# Designing a minibinder against a VapC toxin

Our target is a VapC family toxin from a type II toxin-antitoxin system in Planctomycetota. The site we are looking at is mostly helical, with greasy side chains lying among polar and acidic ones.

Here is the target: MTPAFVLDSSVTMAWCFGDEFTPATAKLQDQLIDAAAIVPPHWPLEVINVLRTAEKRRRISVADSQLFVQSLRASAIQIDDGFSNQAFDHCFALCRAHGLTSYDAAYLELALRQQLPLASLDDDLRRVAKQLGVKVLGK

And here is our starting binder, 76 residues long: SEEEELLEKAAKAFEEMVKEGKSEKELRKAAKKFIKEFRKMQKKAGVAKTTKGQVKALPFMVQLLQIIDALLKARQ

Predicted starting complex, target first:
């Protein structure tokens, strides 16, 4: 199944918590019915970090965290399995040029390399993506 | 529960569509309609707002797609 967009953790977590679940993020979730999303390799660690913080704050039960993780793993979400020397250099350049963290730059590098839209709720990342001609989704 | 009833309704609809020779694409399109109905139920349930409650549309979507995959595999 060919990926249709790059999925960042902000949109991912909007699928879990009702205060961020909007018609725009629902449309992106529905795309997983007949298309795939692609994510950089660090995306699972970001998801785990958000869920653990939410568990510690009692915003989600351990059981519901596990159900959400199981559902993500059963969904059409592909993990980018390569980090070439070219991707390494490009991520670094994006960090310098735009003041991005390496984690945010990895999403943008993936979107540029795959020629895909970027789904994100992070306004800084969305702004940089638009500057570089990357279509942004999620809002 | 209402959610279990909706899942059963969807499963019956998919069974009929497979019997009628509908394509996987048509089944997935029907799944989108059931997911929208599920979201309406979740929004109604979330009106209480006492917990920010996990939105469970993704688990529900996975269940629908698993049913579709199982029915299509059995047809082969």
């Amino acid at each position: 199944m060919t990926p249709a967009f790059v999925l960042d953790s902000s949109v991912t977590m909007a699928w879990c918590f009702g205060d961020e679940f909007t018609p725009a993020t629902a449309k992106l979730q529905d795309q997983l019915i007949d298309a795939a999303a692609i994510v950089p390799p660090h995306w699972p660690l970001e998801v785990i970090n958000v869920l653990r913080t939410a568990e510690k704050r009692r915003r989600i039960s351990v059981a519901d965290s596990q159900l959400f993780v199981q559902s993500l793993r059963a969904s059409a979400i592909q993990i980018d399995d390569g980090f070439s020397n070219q991707a390494f250099d490009h991520c670094f350049a994006l960090c310098r040029a735009h003041g991005l963290t390496s984690y945010d730059a990895a999403y943008l590098e993936l979107a540029l390399r795959q020629q895909l839209p970027l789904a994100s709720l992070d306004d800084d990342l969305r702004r940089v993506a638009k500057q570089l001609g990357v279509k942004v989704l999620g809002k | 529960s209402e959610e279990e009833e909706l899942l059963e309704k969807a499963a019956k609809a998919f069974e009929e569509m497979v019997k009628e020779g509908k394509s996987e694409k048509e089944l997935r399109k029907a799944a989108k309609k059931f997911i929208k109905e599920f979201r309406k139920m979740q929004k109604k349930a979330g009106v209480a707002k006492t917990t920010k409650g996990q939105v469970k549309a993704l688990p529900f979507m996975v269940q629908l797609l698993q049913i579709i995959d199982a029915l299509l595999k059995a047809r082969q």

The structures are all computed, and each effect on binding is a model's judgment of the interface, never a measurement. We compare each mutant with the best design so far, the incumbent. Changed residues always belong to the binder, and the residues they touch belong to the target.

## 1. Arg39Thr/Lys52Tyr/Met61Tyr

Arg39, in helix 2, pairs with the target's Asp30 and hydrogen-bonds to Gln29. In helix 3, Lys52 grazes Arg59 and Met61 rests on Leu32 and Ile33. Predicted binding under these changes is severely impaired. The model finds no reliable pose, so contacts cannot tell us why.

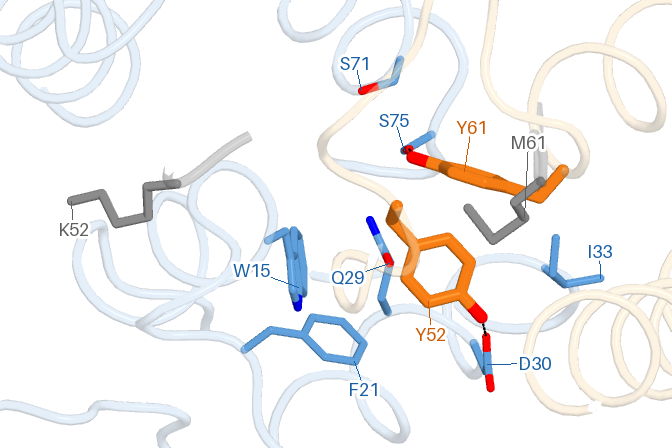
Met61Tyr and Lys52Tyr, with old side chains gray, new ones orange, and target residues including Gln29, Asp30 and Ile33 blue. Only one of the repeated predictions is pictured each time, with dashes for its possible hydrogen bonds; the text counts only contacts that most of the models share.

## 2. Val55Ile

Val55, in helix 3, touches the target's Phe21 and makes a backbone hydrogen bond with Cys16. With isoleucine in place, predicted binding is stronger than for the starting design. Ile55 lies against Cys16, Asp64, Leu67 and Phe68, probably filling this largely nonpolar patch better. This is our new incumbent.

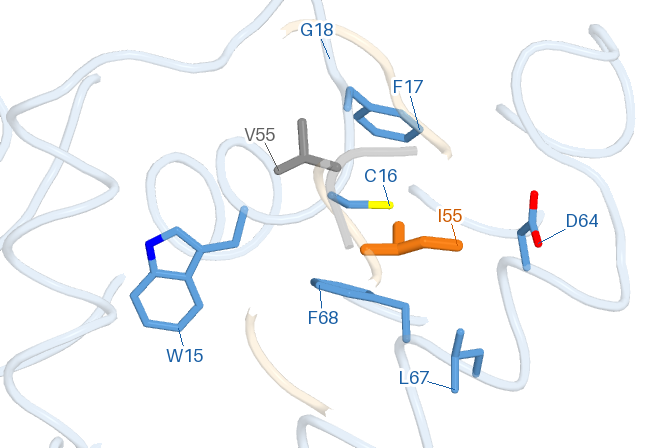
Val55Ile beside the target's Cys16, Asp64, Leu67 and Phe68.

## 3. Ala31Met/Lys32Met/Lys49Asn/Pro59Val

In helix 2, Ala31 brushes the target's Ile33 and Lys32 pairs with Asp34. Lys49, in the loop, touches Phe21, and Pro59, in helix 3, meets Leu67 and Ser71. With these changes, modelled binding weakens. Both methionines reach Ile33, but that may not repay the lost salt bridge and the lost contacts with Phe21 and Ser71.

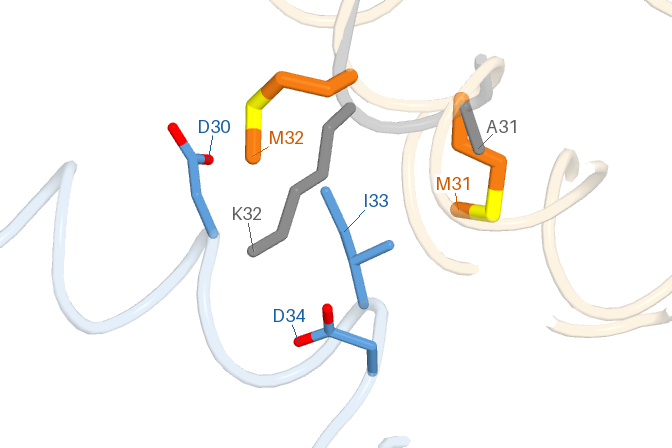
Lys32Met and Ala31Met near the target's Asp30, Ile33 and Asp34.

## 4. Arg28Val/Lys32Phe/Ala48Thr/Leu58Ile

Arg28, in helix 2, hydrogen-bonds to the backbone of the target's Ile33, while Lys32 pairs with Asp34. The loop's Ala48 skims Phe21, and Leu58, in helix 3, sits against Gln29, Ser71 and Leu72. Binding is predicted to be badly impaired. No convincing pose emerges, though removing two positive charges beside an aspartate is a plausible cause.

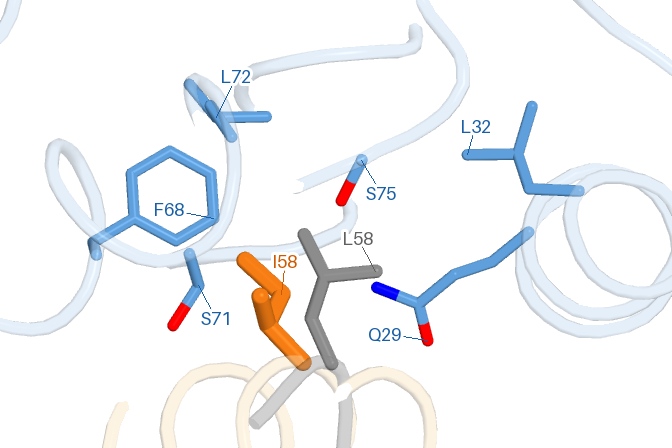
Leu58Ile, overlaid on the earlier pose, near the target's Gln29, Ser71 and Leu72.

## 5. Arg28Met/Thr50His/Met61Ser/Val62Thr

Arg28 bonds to the target's Ile33 backbone, and the loop's Thr50 grazes Gly18. In helix 3, Met61 covers Gln29, Asp30, Leu32 and Ile33, and Val62 touches Ala74. Computed binding is far weaker than for the incumbent. The model cannot place this mutant with confidence, leaving the cause open.

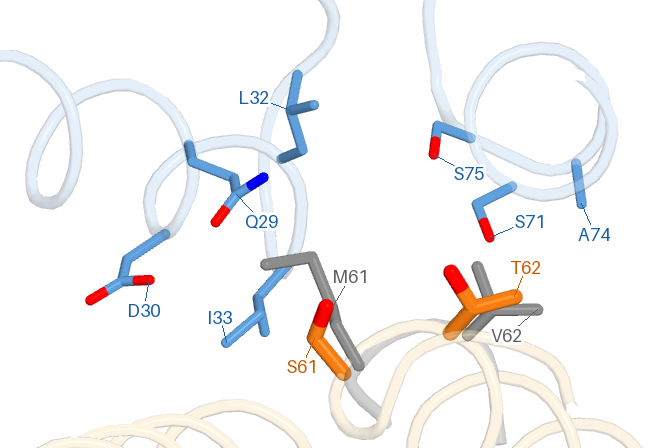
Met61Ser and Val62Thr, overlaid on the earlier pose, near the target's Ile33 and Ala74.

## 6. Ile35Val/Arg39Ile/Gln54Ala

Ile35, in helix 2, contacts the target's Asp30 and Ile33, and Arg39 holds Gln29 and Asp30. Gln54, in helix 3, bonds to the Ala14 backbone and touches Phe21. Here predicted binding weakens. Val35 hardly reaches the target, Ile39 meets Phe21, and Ala54 meets Cys16 and Ile60. Those nonpolar contacts apparently fail to replace the polar ones.

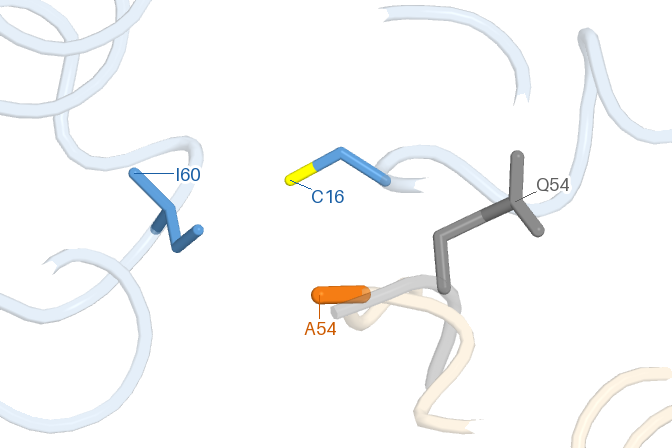
Gln54Ala by the target's Cys16 and Ile60, with the old binder overlaid on the new pose.

## 7. Arg28Ala/Arg39Lys/Ile55Val

The two arginines bond to the target's Ile33 backbone and to Gln29 and Asp30, while Ile55 fills the patch around Phe68. Modelled binding under these changes is impaired. Lys39 keeps the Asp30 salt bridge, but both arginines' hydrogen bonds vanish, and Val55 keeps only Asp64 and Phe68. Any of these losses could contribute.

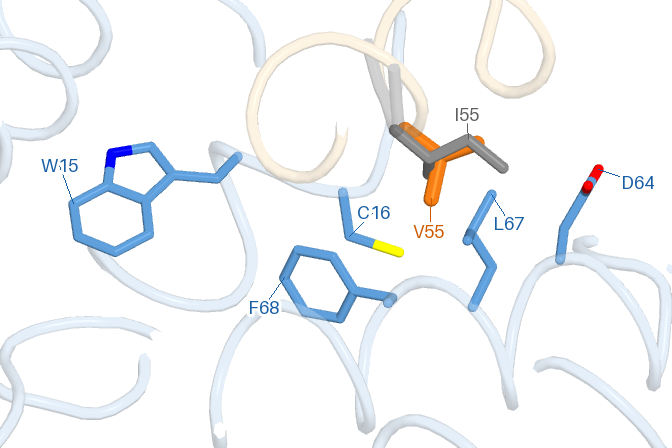
Ile55Val among the target's Cys16, Asp64, Leu67 and Phe68.

## 8. Ile35Met/Gln54Leu/Met61Gln

Ile35 lies on the target's Asp30 and Ile33, Gln54 on Ala14 and Phe21, and Met61 along the stretch from Gln29 to Ile33. With these changes in place, predicted binding is stronger than for the incumbent. Met35 keeps the same partners, Leu54 nestles against Cys16, Phe17 and Phe21, and Gln61 bonds to the Gln29 backbone. Leucine plausibly suits those aromatic rings, and glutamine the available backbone, but we cannot divide the credit. We carry all three forward.

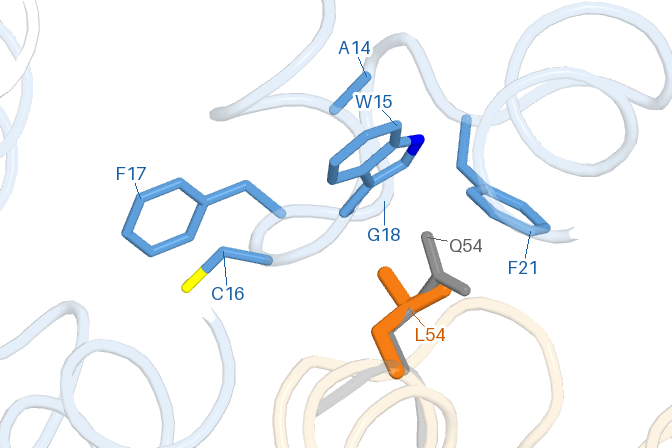
Gln54Leu beside the target's Cys16, Phe17 and Phe21.

## 9. Ile55Leu

Ile55 still touches the target's Cys16, Asp64, Leu67 and Phe68. With leucine, computed binding holds about steady. Leu55 trades Leu67 for Ile60, suggesting that the patch accepts either shape. The incumbent stays.

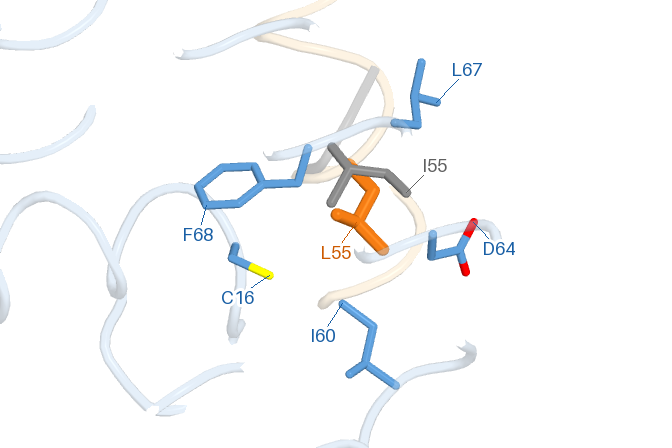
Ile55Leu among the target's Cys16, Ile60, Asp64, Leu67 and Phe68.

## 10. Lys32Asn/Met35Val/Arg39Asn/Gln61Leu

Lys32 and Arg39 pair with the target's Asp34 and Asp30, Met35 lies on Asp30 and Ile33, and Gln61 bonds to the Gln29 backbone. Predicted binding is greatly impaired. Asn32, Val35 and Leu61 all touch Ile33, but both salt bridges and the backbone bond are gone. Covering Ile33 seems insufficient by itself.

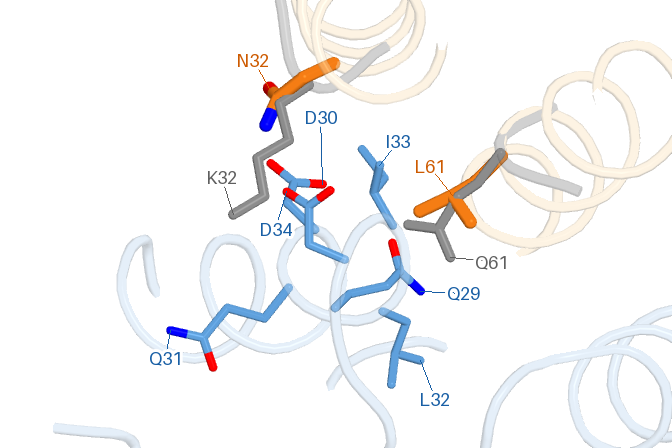
Gln61Leu and Lys32Asn near the target's Gln29, Ile33 and Asp34.

## 11. Val62Pro

Val62 rests on the target's Ala74. With proline in place, modelled binding is much weaker than for the incumbent. Pro62 still touches Ala74, so that contact explains little. Proline lacks a backbone amide hydrogen, and a second one so close to the binder's Pro59 may distort helix 3.

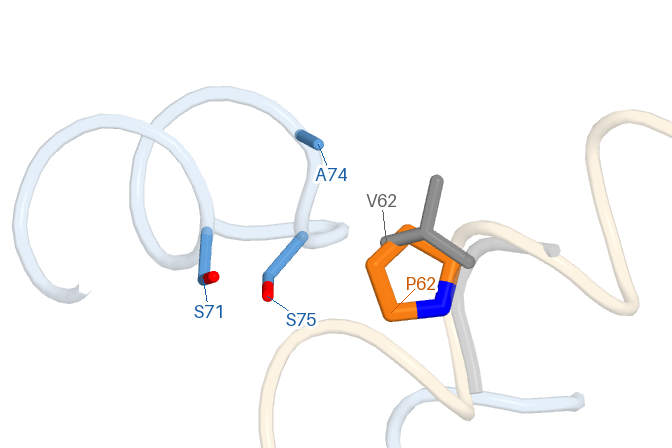
Val62Pro beside the target's Ser71, Ala74 and Ser75.

## 12. Ala48Met

Ala48, in the loop, only just reaches the target's Phe21. With methionine, predicted binding is essentially unchanged. Met48 leans on the ring, but the binder's Lys49 loses its hydrogen bond to the Phe21 backbone, so the effects may cancel. We keep alanine.

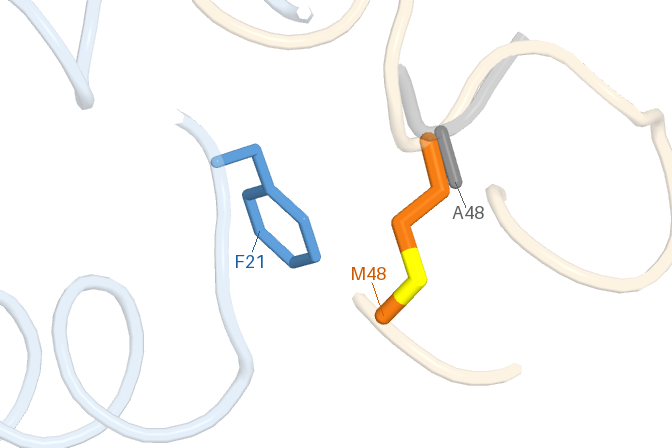
Ala48Met next to the target's Phe21.

## 13. Arg39Asp/Ile55Thr/Pro59Gln/Val62Gln

Arg39 pairs with the target's Asp30, Ile55 occupies the Phe68 patch, Pro59 touches Ser71, and Val62 touches Ala74. Computed binding under these changes is sharply impaired. Gln62 gains a hydrogen bond to Ser75 and Gln59 meets Leu67, but Thr55 covers less and Asp39 has no lasting contact. Repulsion from Asp30 is one likely factor.

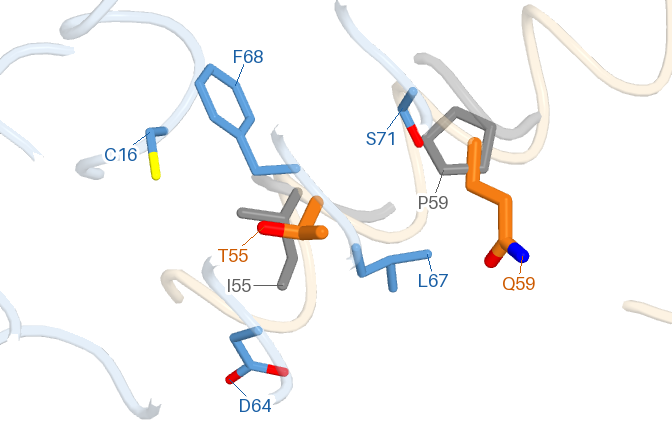
Ile55Thr and Pro59Gln near the target's Leu67, Phe68 and Ser71.

## 14. Lys32Tyr/Thr51Phe/Pro59Asn/Val62Asp

Lys32 pairs with the target's Asp34, and Thr51, early in helix 3, bonds to the Cys16 backbone. Pro59 and Val62 meet Ser71 and Ala74. Predicted binding is far weaker than for the incumbent. Tyr32 and Phe51 find packing partners and Asn59 bonds to Ser71, while Asp62 scarcely reaches Ala74. Losing the salt bridge and backbone bond probably contributes.

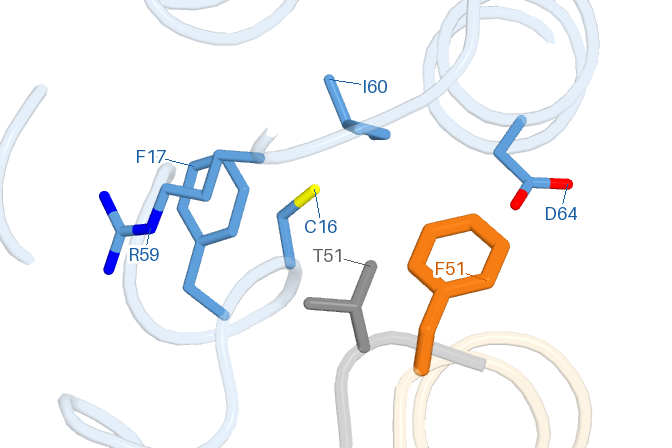
Thr51Phe near the target's Cys16, Ile60 and Asp64.

## 15. Lys32Glu/Arg39Met/Lys49Val/Ala57Ser

Lys32 and Arg39 pair with the target's Asp34 and Asp30, Lys49 bonds to the Phe21 backbone, and Ala57, in helix 3, brushes Gln29. With these changes, modelled binding weakens drastically. There is no trustworthy pose, but we would expect a glutamate facing Asp34 to be unwelcome.

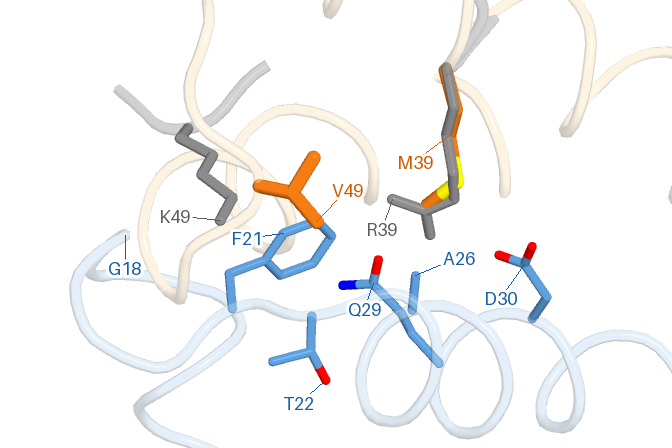
Arg39Met and Lys49Val, overlaid on the earlier pose, near the target's Phe21, Gln29 and Asp30.

## 16. Lys52Ser/Ile55Val/Leu64Met/Leu65Thr

All four sit in helix 3. Lys52 now pairs with the target's Asp64, Ile55 fills the Phe68 patch, Leu64 has no persistent partner, and Leu65 touches Ile33. Predicted binding under these changes is improved. Ser52 gives up the salt bridge, Val55 loses Leu67, Met64 stays off the target, and Thr65 keeps Ile33. The binder's Thr51 picks up Phe17, but the contacts don't really explain the gain. Since isoleucine beat valine earlier, either its advantage depends on context or the other changes outweigh it. This mutant becomes the incumbent.

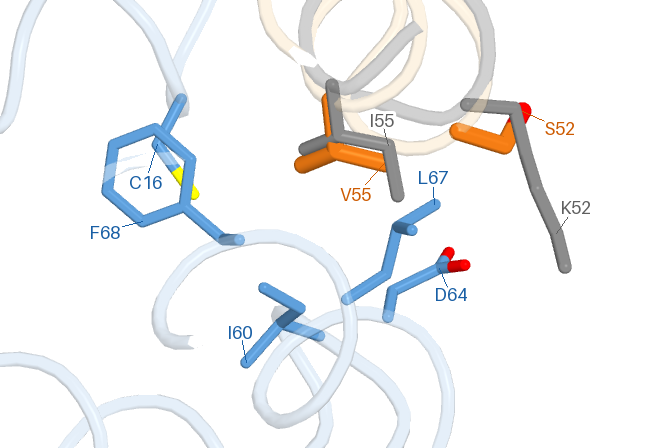
Ile55Val and Lys52Ser near the target's Cys16, Asp64 and Phe68.

## 17. Arg28Ile/Leu54Ile/Leu58Phe/Pro59Gln

Arg28 bonds to the target's Ile33 backbone, and Leu54 lies on Cys16, Phe17 and Phe21. Leu58 meets Gln29, Ser71 and Leu72, and Pro59 meets Leu67 and Ser71. Computed binding is weaker than for the incumbent. Ile54 and Phe58 both reach Trp15, but Gln59 makes only glancing contact, and the backbone bonds from binder positions 28 and 51 disappear. The extra packing may come at their expense.

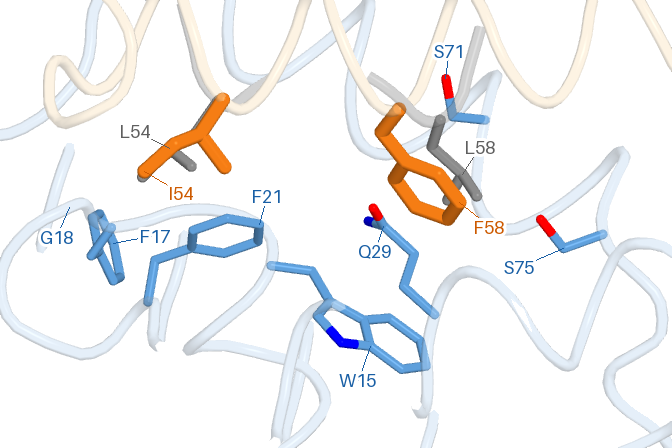
Leu58Phe and Leu54Ile near the target's Trp15, Phe21, Gln29 and Ser71.

## 18. Ser52Gly/Leu54Tyr/Pro59Phe/Val62Leu

Ser52 grazes the target's Asp64, Leu54 lies on Cys16, Phe17 and Phe21, Pro59 on Leu67 and Ser71, and Val62 on Ala74. With these changes, predicted binding weakens greatly. Tyr54 adds Gly18 and Leu62 adds Ser71, while Phe59 keeps only Leu67. The added bulk may shift the binder, and glycine may loosen its helix.

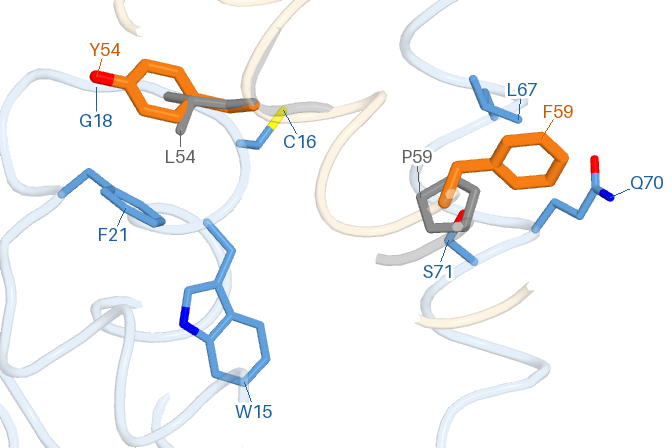
Leu54Tyr and Pro59Phe near the target's Cys16, Phe21, Leu67 and Ser71.

## What this target wants

Our best design is mutant 16, with a confidently modelled interface and far better predicted binding than the start. Its net changes are Ile35Met/Lys52Ser/Gln54Leu/Met61Gln/Leu64Met/Leu65Thr, with position 55 back at valine.

Here is its sequence: SEEEELLEKAAKAFEEMVKEGKSEKELRKAAKKFMKEFRKMQKKAGVAKTTSGLVKALPFQVQMTQIIDALLKARQ

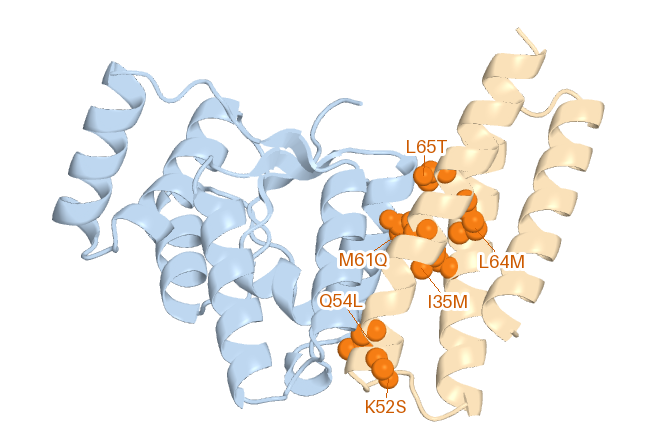
The final complex, with the target pale blue, the binder pale orange, and side chains that differ from the start as orange spheres.

On helix 2, the predictions favor long, positive side chains: Arg28 for the target's Ile33 backbone, Lys32 for Asp34, and Arg39 for Gln29 and Asp30. Every mutant replacing one of them scores worse, although always alongside other changes. The binder's salt bridge from Lys52 appears dispensable.

On helix 3, they favor medium-sized nonpolar residues: Leu54 against the target's Phe17 and Phe21, valine, isoleucine or leucine at 55 against Cys16 and Phe68, Leu58 against Leu72, Pro59 against Leu67 and Ser71, and Val62 against Ala74. Around these, the binder's Lys49, Thr51 and Gln61 supply hydrogen bonds to the target's backbone.

The predictions argue against proline at 62 and, less directly, against acids facing the target's Asp30 and Asp34, or aromatic bulk that gains packing while giving up polar bonds.